A lysine on a loop of AnvM, the anaerobic and virulence modulator of Pseudomonas aeruginosa, stood out at this site, surrounded by aspartates from a 75-residue minibinder. All structures and binding outcomes described here were computed rather than measured.

Target sequence: MMFERSPDDPLPLVYACSGCSNVAQLANDLALRLDRARLAEMSCIAGVGGDVPLLVRRARSGRPILALDGCPLHCVKGCLARHEVVPTLHLTLSEHGLKKRYGEDCEAQDAERLFVELERLLTPGGKRRCE

Starting binder: SPERDRLVEQLEELDAIVQALNDIDDPADKIVKKAEAAGESDSPEARRARRIVRPANRAREAVDRRMKIVVELLR

That lysine, K99, began a basic stretch of the target that continued through K100 and R101, followed by Y102. Helix 1 of the binder faced it with acids and amides. Helix 2 lay against the target's P72, L73 and H74 and reached E95. Each step mutated the parent sequence, meaning the best design up to that point.

Step 1 was D26W + R75I. Binder D26 had formed salt bridges with target K99 and R101, while R75 had grazed target H74, K77 and G78. Predicted binding was far weaker. W26 rested on R101 and I75 on K77 and G78, and binder D15 lost its polar bonds to target K100 and Y102. Removing an acid from the basic loop was a likely cost, though the mutations were not separated.

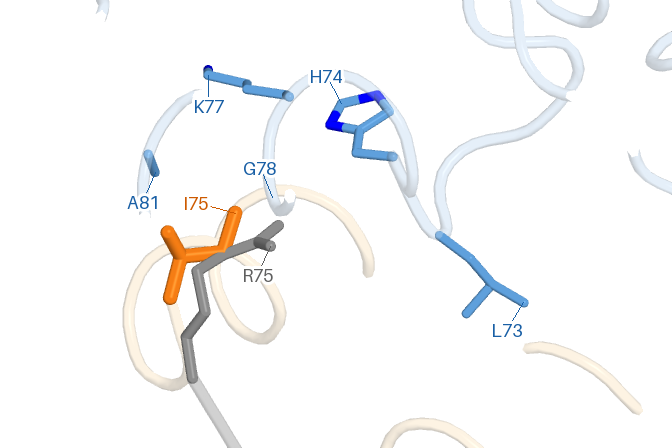
R75I near target H74, K77 and G78, with the old side chain gray, the new one orange and target residues blue. These views use one predicted model apiece and draw its polar contacts as dashes; the text goes by what most predictions agree on, which may be fewer bonds.

Step 2, S1G, changed a terminal residue with no lasting target contact. The ranking was essentially unchanged. Glycine found no partner either, which probably explained the indifference.

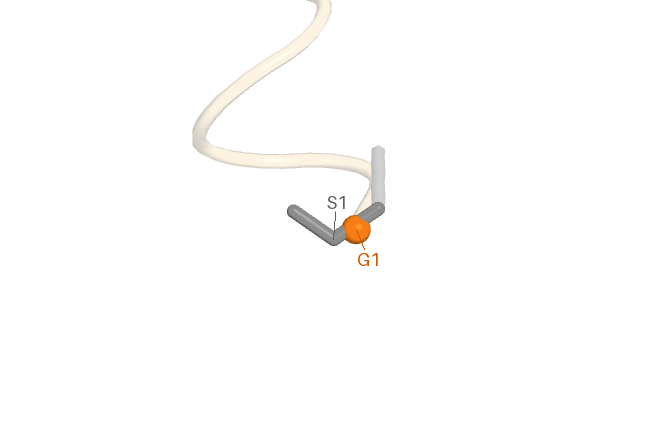
S1G, with no target residue close enough to draw.

Step 3 tried N22S + R75M. Binder N22 had lain against target K99 and hydrogen-bonded to the K100 backbone, while R75 sat at the rim. The design ranked worse. S22 touched target R101 instead, and M75 only brushed target G78. Serine may have been too short to keep the backbone bond, and new contacts with R101 evidently did not compensate.

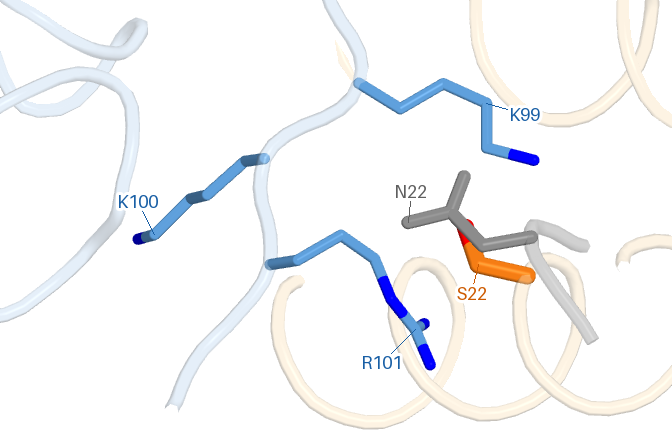
N22S beside target K99, K100 and R101.

In step 4, K30A + D42E altered two residues that had no steady hold on the target. The pair came out slightly ahead in the prediction and entered the parent sequence. Neither new residue engaged the target, so the contacts did not explain the gain.

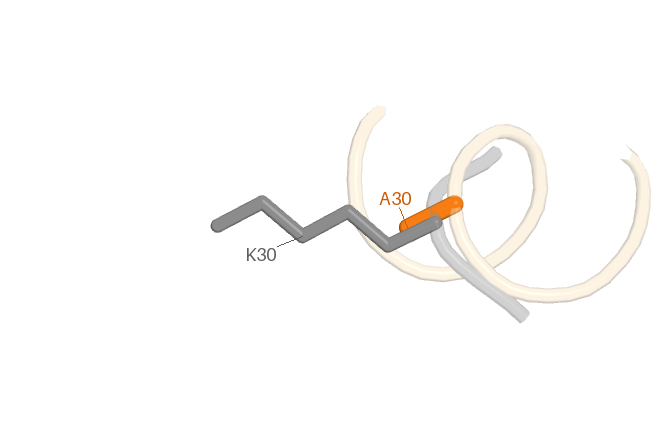
K30A, with no target residue in drawing range.

Step 5 was D15Y + R60Q. Binder D15 had made a salt bridge with target K100 and both hydrogen-bonded to and leaned on Y102. Binder R60 had sat near the like charge of target K99. The variant ranked far worse, and it could not be placed reliably on the target. Trading a small, well-paired acid for a bulky ring was a plausible cause, although R60Q may have contributed.

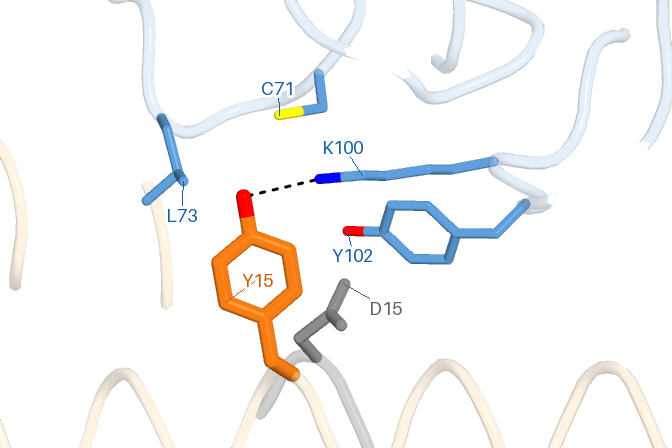
D15Y with target C71, L73, K100 and Y102.

Step 6, E9R + R65E, reversed two charges that lacked regular target partners. Predicted binding stayed about level. R9 remained free, while E65 approached target E95 and binder D64 ceased to, perhaps exchanging one repulsion for another.

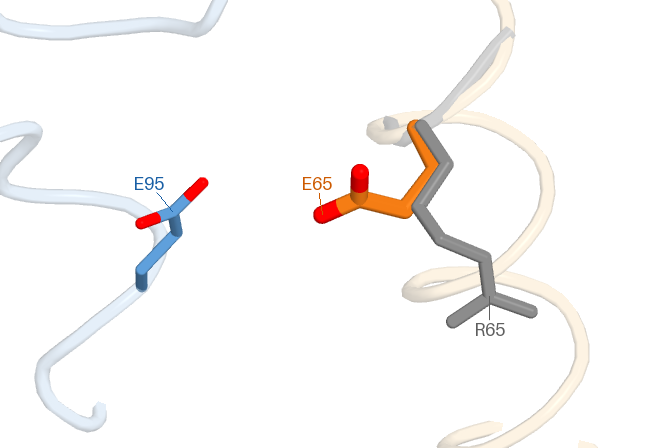
R65E near target E95.

Step 7 combined Q19V + D25E. Binder Q19 had hydrogen-bonded to the target's K100 backbone and touched Y102, and D25 had paired with target K99. The design was predicted to bind far more weakly. E25 kept the salt bridge and V19 still met Y102, but a valine side chain cannot form a hydrogen bond, making that loss the likelier cause.

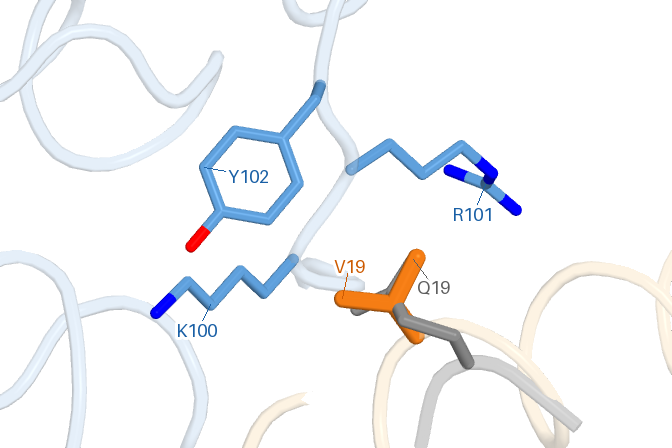
Q19V beside target K100, R101 and Y102.

In step 8, D64Y replaced an acid that had rested on target P72, close to the similarly charged E95. It came out behind in the prediction. Y64 spread across target P72, S94 and E95, while binder D15 lost its packing against target Y102. The ring removed a repulsion but may have been too large to sit comfortably.

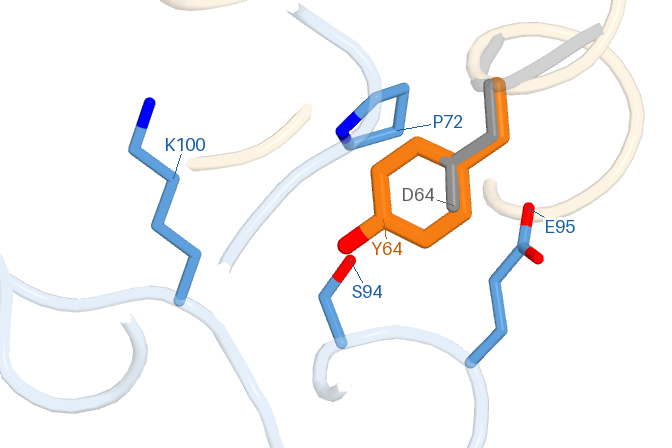
D64Y among target P72, S94, E95 and K100.

Step 9 was D64E + K68E. Both old residues had touched target P72, and K68 had also met target H74 and formed a salt bridge with E95. The ranking hardly moved. The packing survived, and E64 gained a hydrogen bond to target S94, which possibly offset having E68 beside the negative E95.

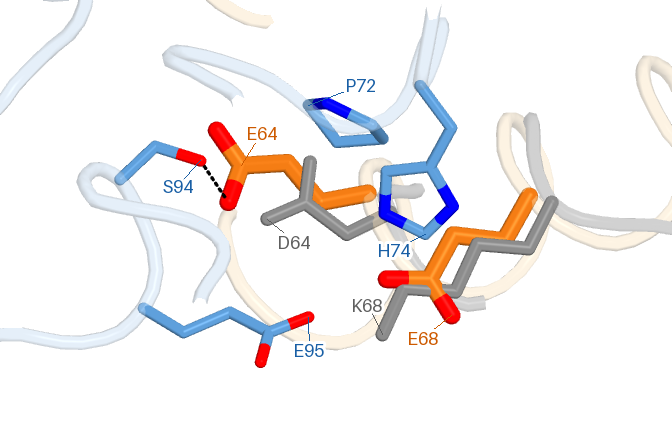
D64E + K68E facing target P72, H74, S94 and E95.

Step 10, K68F, changed only the lysine that had contacted target P72, H74 and E95. The mutation was expected to hurt binding. F68 retained just the H74 contact. A rigid, nonpolar ring may have suited this partly polar spot less well than a flexible, charged chain.

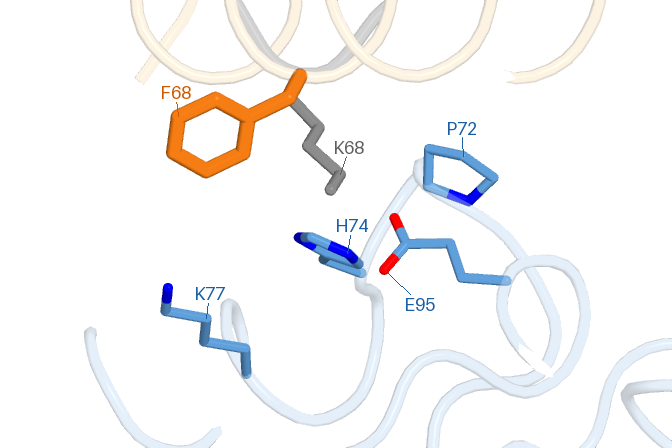
K68F near target P72, H74, K77 and E95.

Step 11 made D15F, at the aspartate that had linked target K100 and Y102. Predicted binding was much weaker. F15 lay against target C71, L73 and K100 without the salt bridge or hydrogen bond, and binder Q19 and M67 lost their packing on target Y102 and L73, respectively. This single mutation suggested that hydrophobic bulk could not replace the acid's polar bonds.

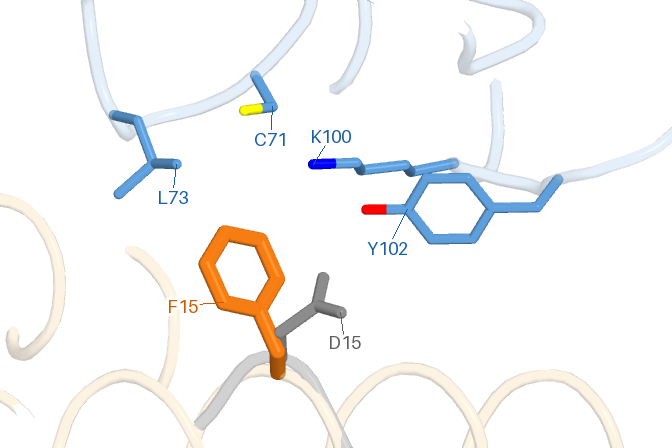
D15F among target C71, L73, K100 and Y102.

Step 12, D64V + K68V, returned to the binder pair that had covered target P72, with K68 also reaching H74 and E95. It fell far behind in the prediction, and no dependable binding arrangement emerged. Valine is short, nonpolar and a poor helix former, and any of these traits might have mattered.

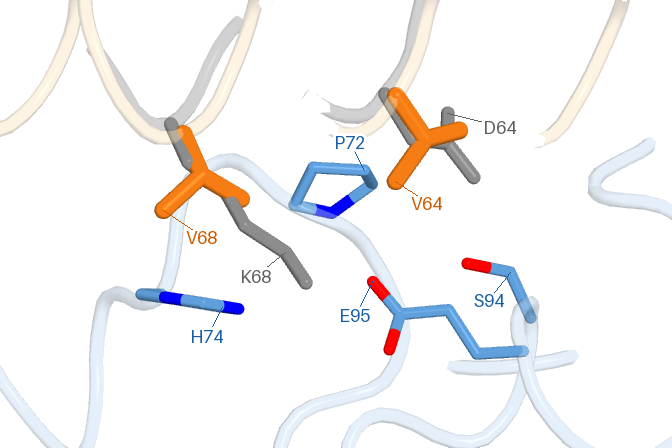
D64V + K68V with target P72, H74, S94 and E95.

Step 13 was V18E + D64H. Binder V18 had made no consistent contact, while D64 had lain on target P72 near E95. The design was predicted to bind more tightly and became the parent sequence. H64 fitted against target P72, S94 and E95 and hydrogen-bonded to E95, while E18 just skimmed target K100. Turning a repulsion into a hydrogen bond probably helped, though the added acid near the basic loop could have shared the credit.

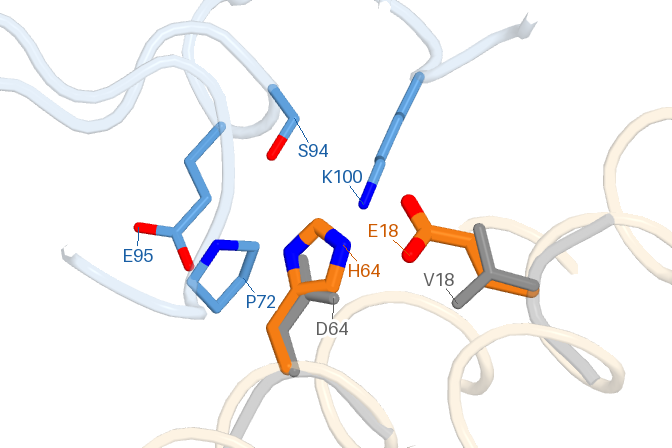
V18E + D64H with target P72, S94, E95 and K100.

In step 14, D23A removed an acid with no stable target partner. It ranked slightly better and was carried forward. A23 made no contact either, but binder R60 now settled against target K99. Alanine's preference for helices was one possible reason for the small gain.

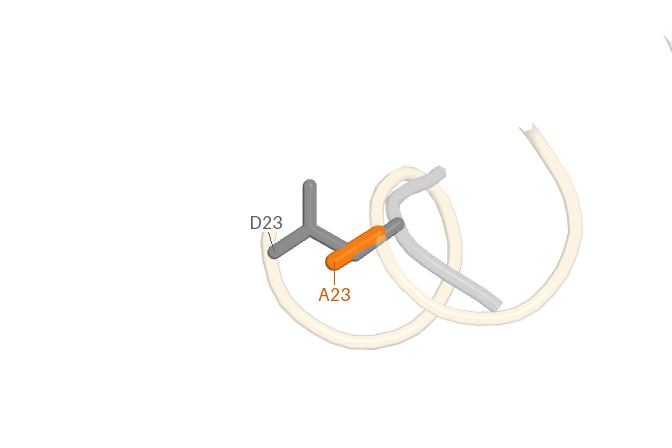
D23A, with no target residue near enough to show.

Step 15 tried D26L + R75T. Binder D26 had bridged target K99 and R101, and R75 had lightly touched target H74, K77 and G78. The pair was expected to hurt binding greatly. L26 merely leaned on R101, T75 had no steady partner, and binder D15 lost its packing on target Y102. As in step 1, the missing salt bridges were the leading suspect.

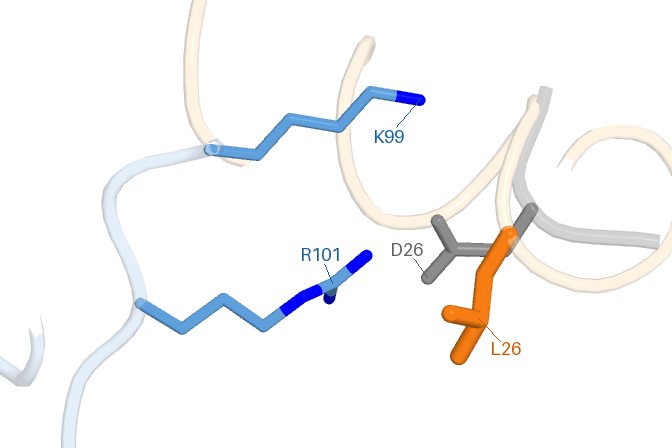
D26L beside target K99 and R101.

Step 16 was D29E + H64Y. Binder D29 had paired with target K99, and H64 had contacted target P72 and S94 and hydrogen-bonded to E95. Predicted binding was slightly weaker. E29 kept the salt bridge, Y64 hydrogen-bonded to S94 instead of E95, and binder R60 slipped off K99. Tyrosine may again have fitted less well, although the longer acid could also have played a part.

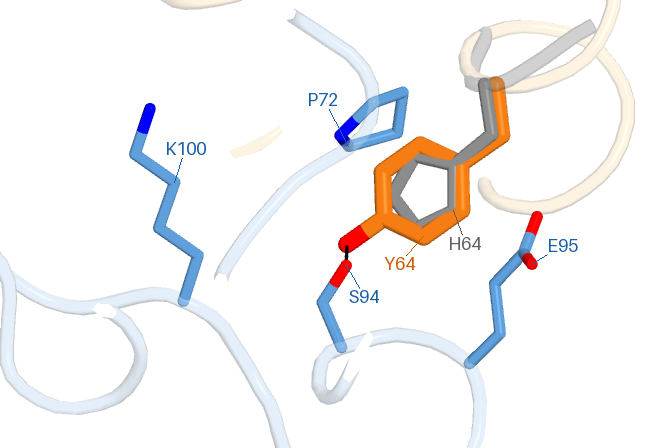
H64Y among target P72, S94, E95 and K100.

Step 17 tested K68E alone, at the lysine that had lain on target P72 and H74 and paired with E95. The design ranked about the same. E68 kept the H74 contact and sat near the like charge of E95, which gained a salt bridge with binder R65. That neighboring arginine may have taken over the lysine's role.

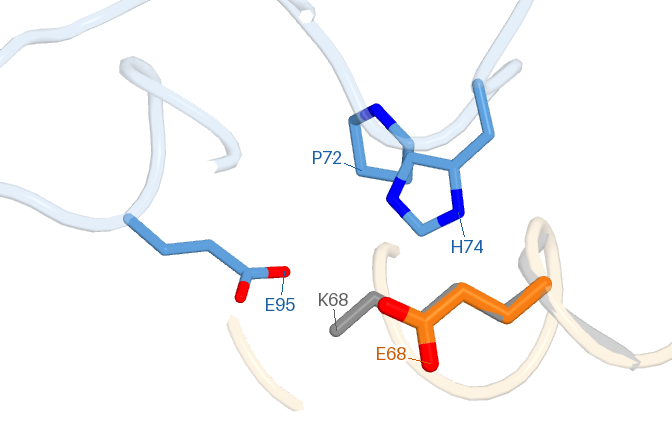
K68E near target P72, H74 and E95.

Step 18, R75H, changed the terminal residue that had grazed target H74, K77 and G78. Predicted binding showed no real change. Binder H75 only brushed G78, suggesting that this position contributed little and that the partner mutations mattered more in steps 1, 3 and 15.

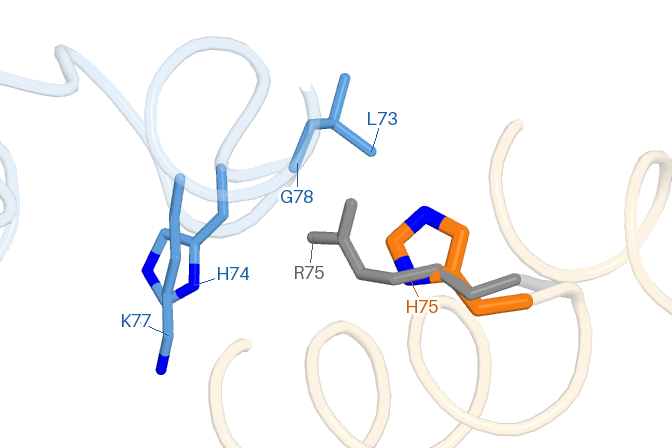
R75H near target L73, H74, K77 and G78.

The best design was the parent sequence from step 14, carrying V18E + D23A + K30A + D42E + D64H. It ranked far better than the start, and its interface was predicted with confidence.

Final binder: SPERDRLVEQLEELDAIEQALNAIDDPADAIVKKAEAAGESESPEARRARRIVRPANRAREAVHRRMKIVVELLR

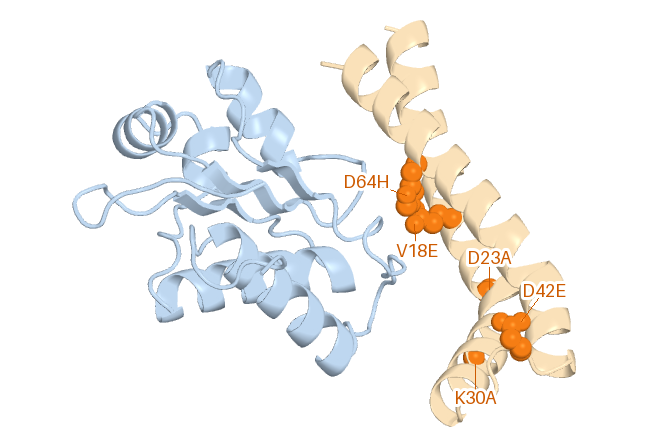
The final complex, with the target pale blue, the binder pale orange and side chains that differ from the start as orange spheres.

The predictions favored a binder that met the target's basic loop with acids and amides. Binder D15 served target K100 and Y102, while D25, D26 and D29 gathered around target K99, with D26 also reaching R101. The amides of binder Q19 and N22 held the target's K100 backbone. Binder L11, M67 and V71 gave target L73 a hydrophobic cover, although they were never mutated. Beside target P72, S94 and E95, the favored design had histidine at binder position 64, introduced together with E18, and position 68 accepted either lysine or glutamate.

The clearest thing to avoid was an aromatic ring at binder position 15, followed by tyrosine at 64 or phenylalanine at 68. On the less direct evidence of paired mutations, the predictions also disfavored hydrophobic residues at 19 and 26, serine at 22, and valines at 64 and 68 together.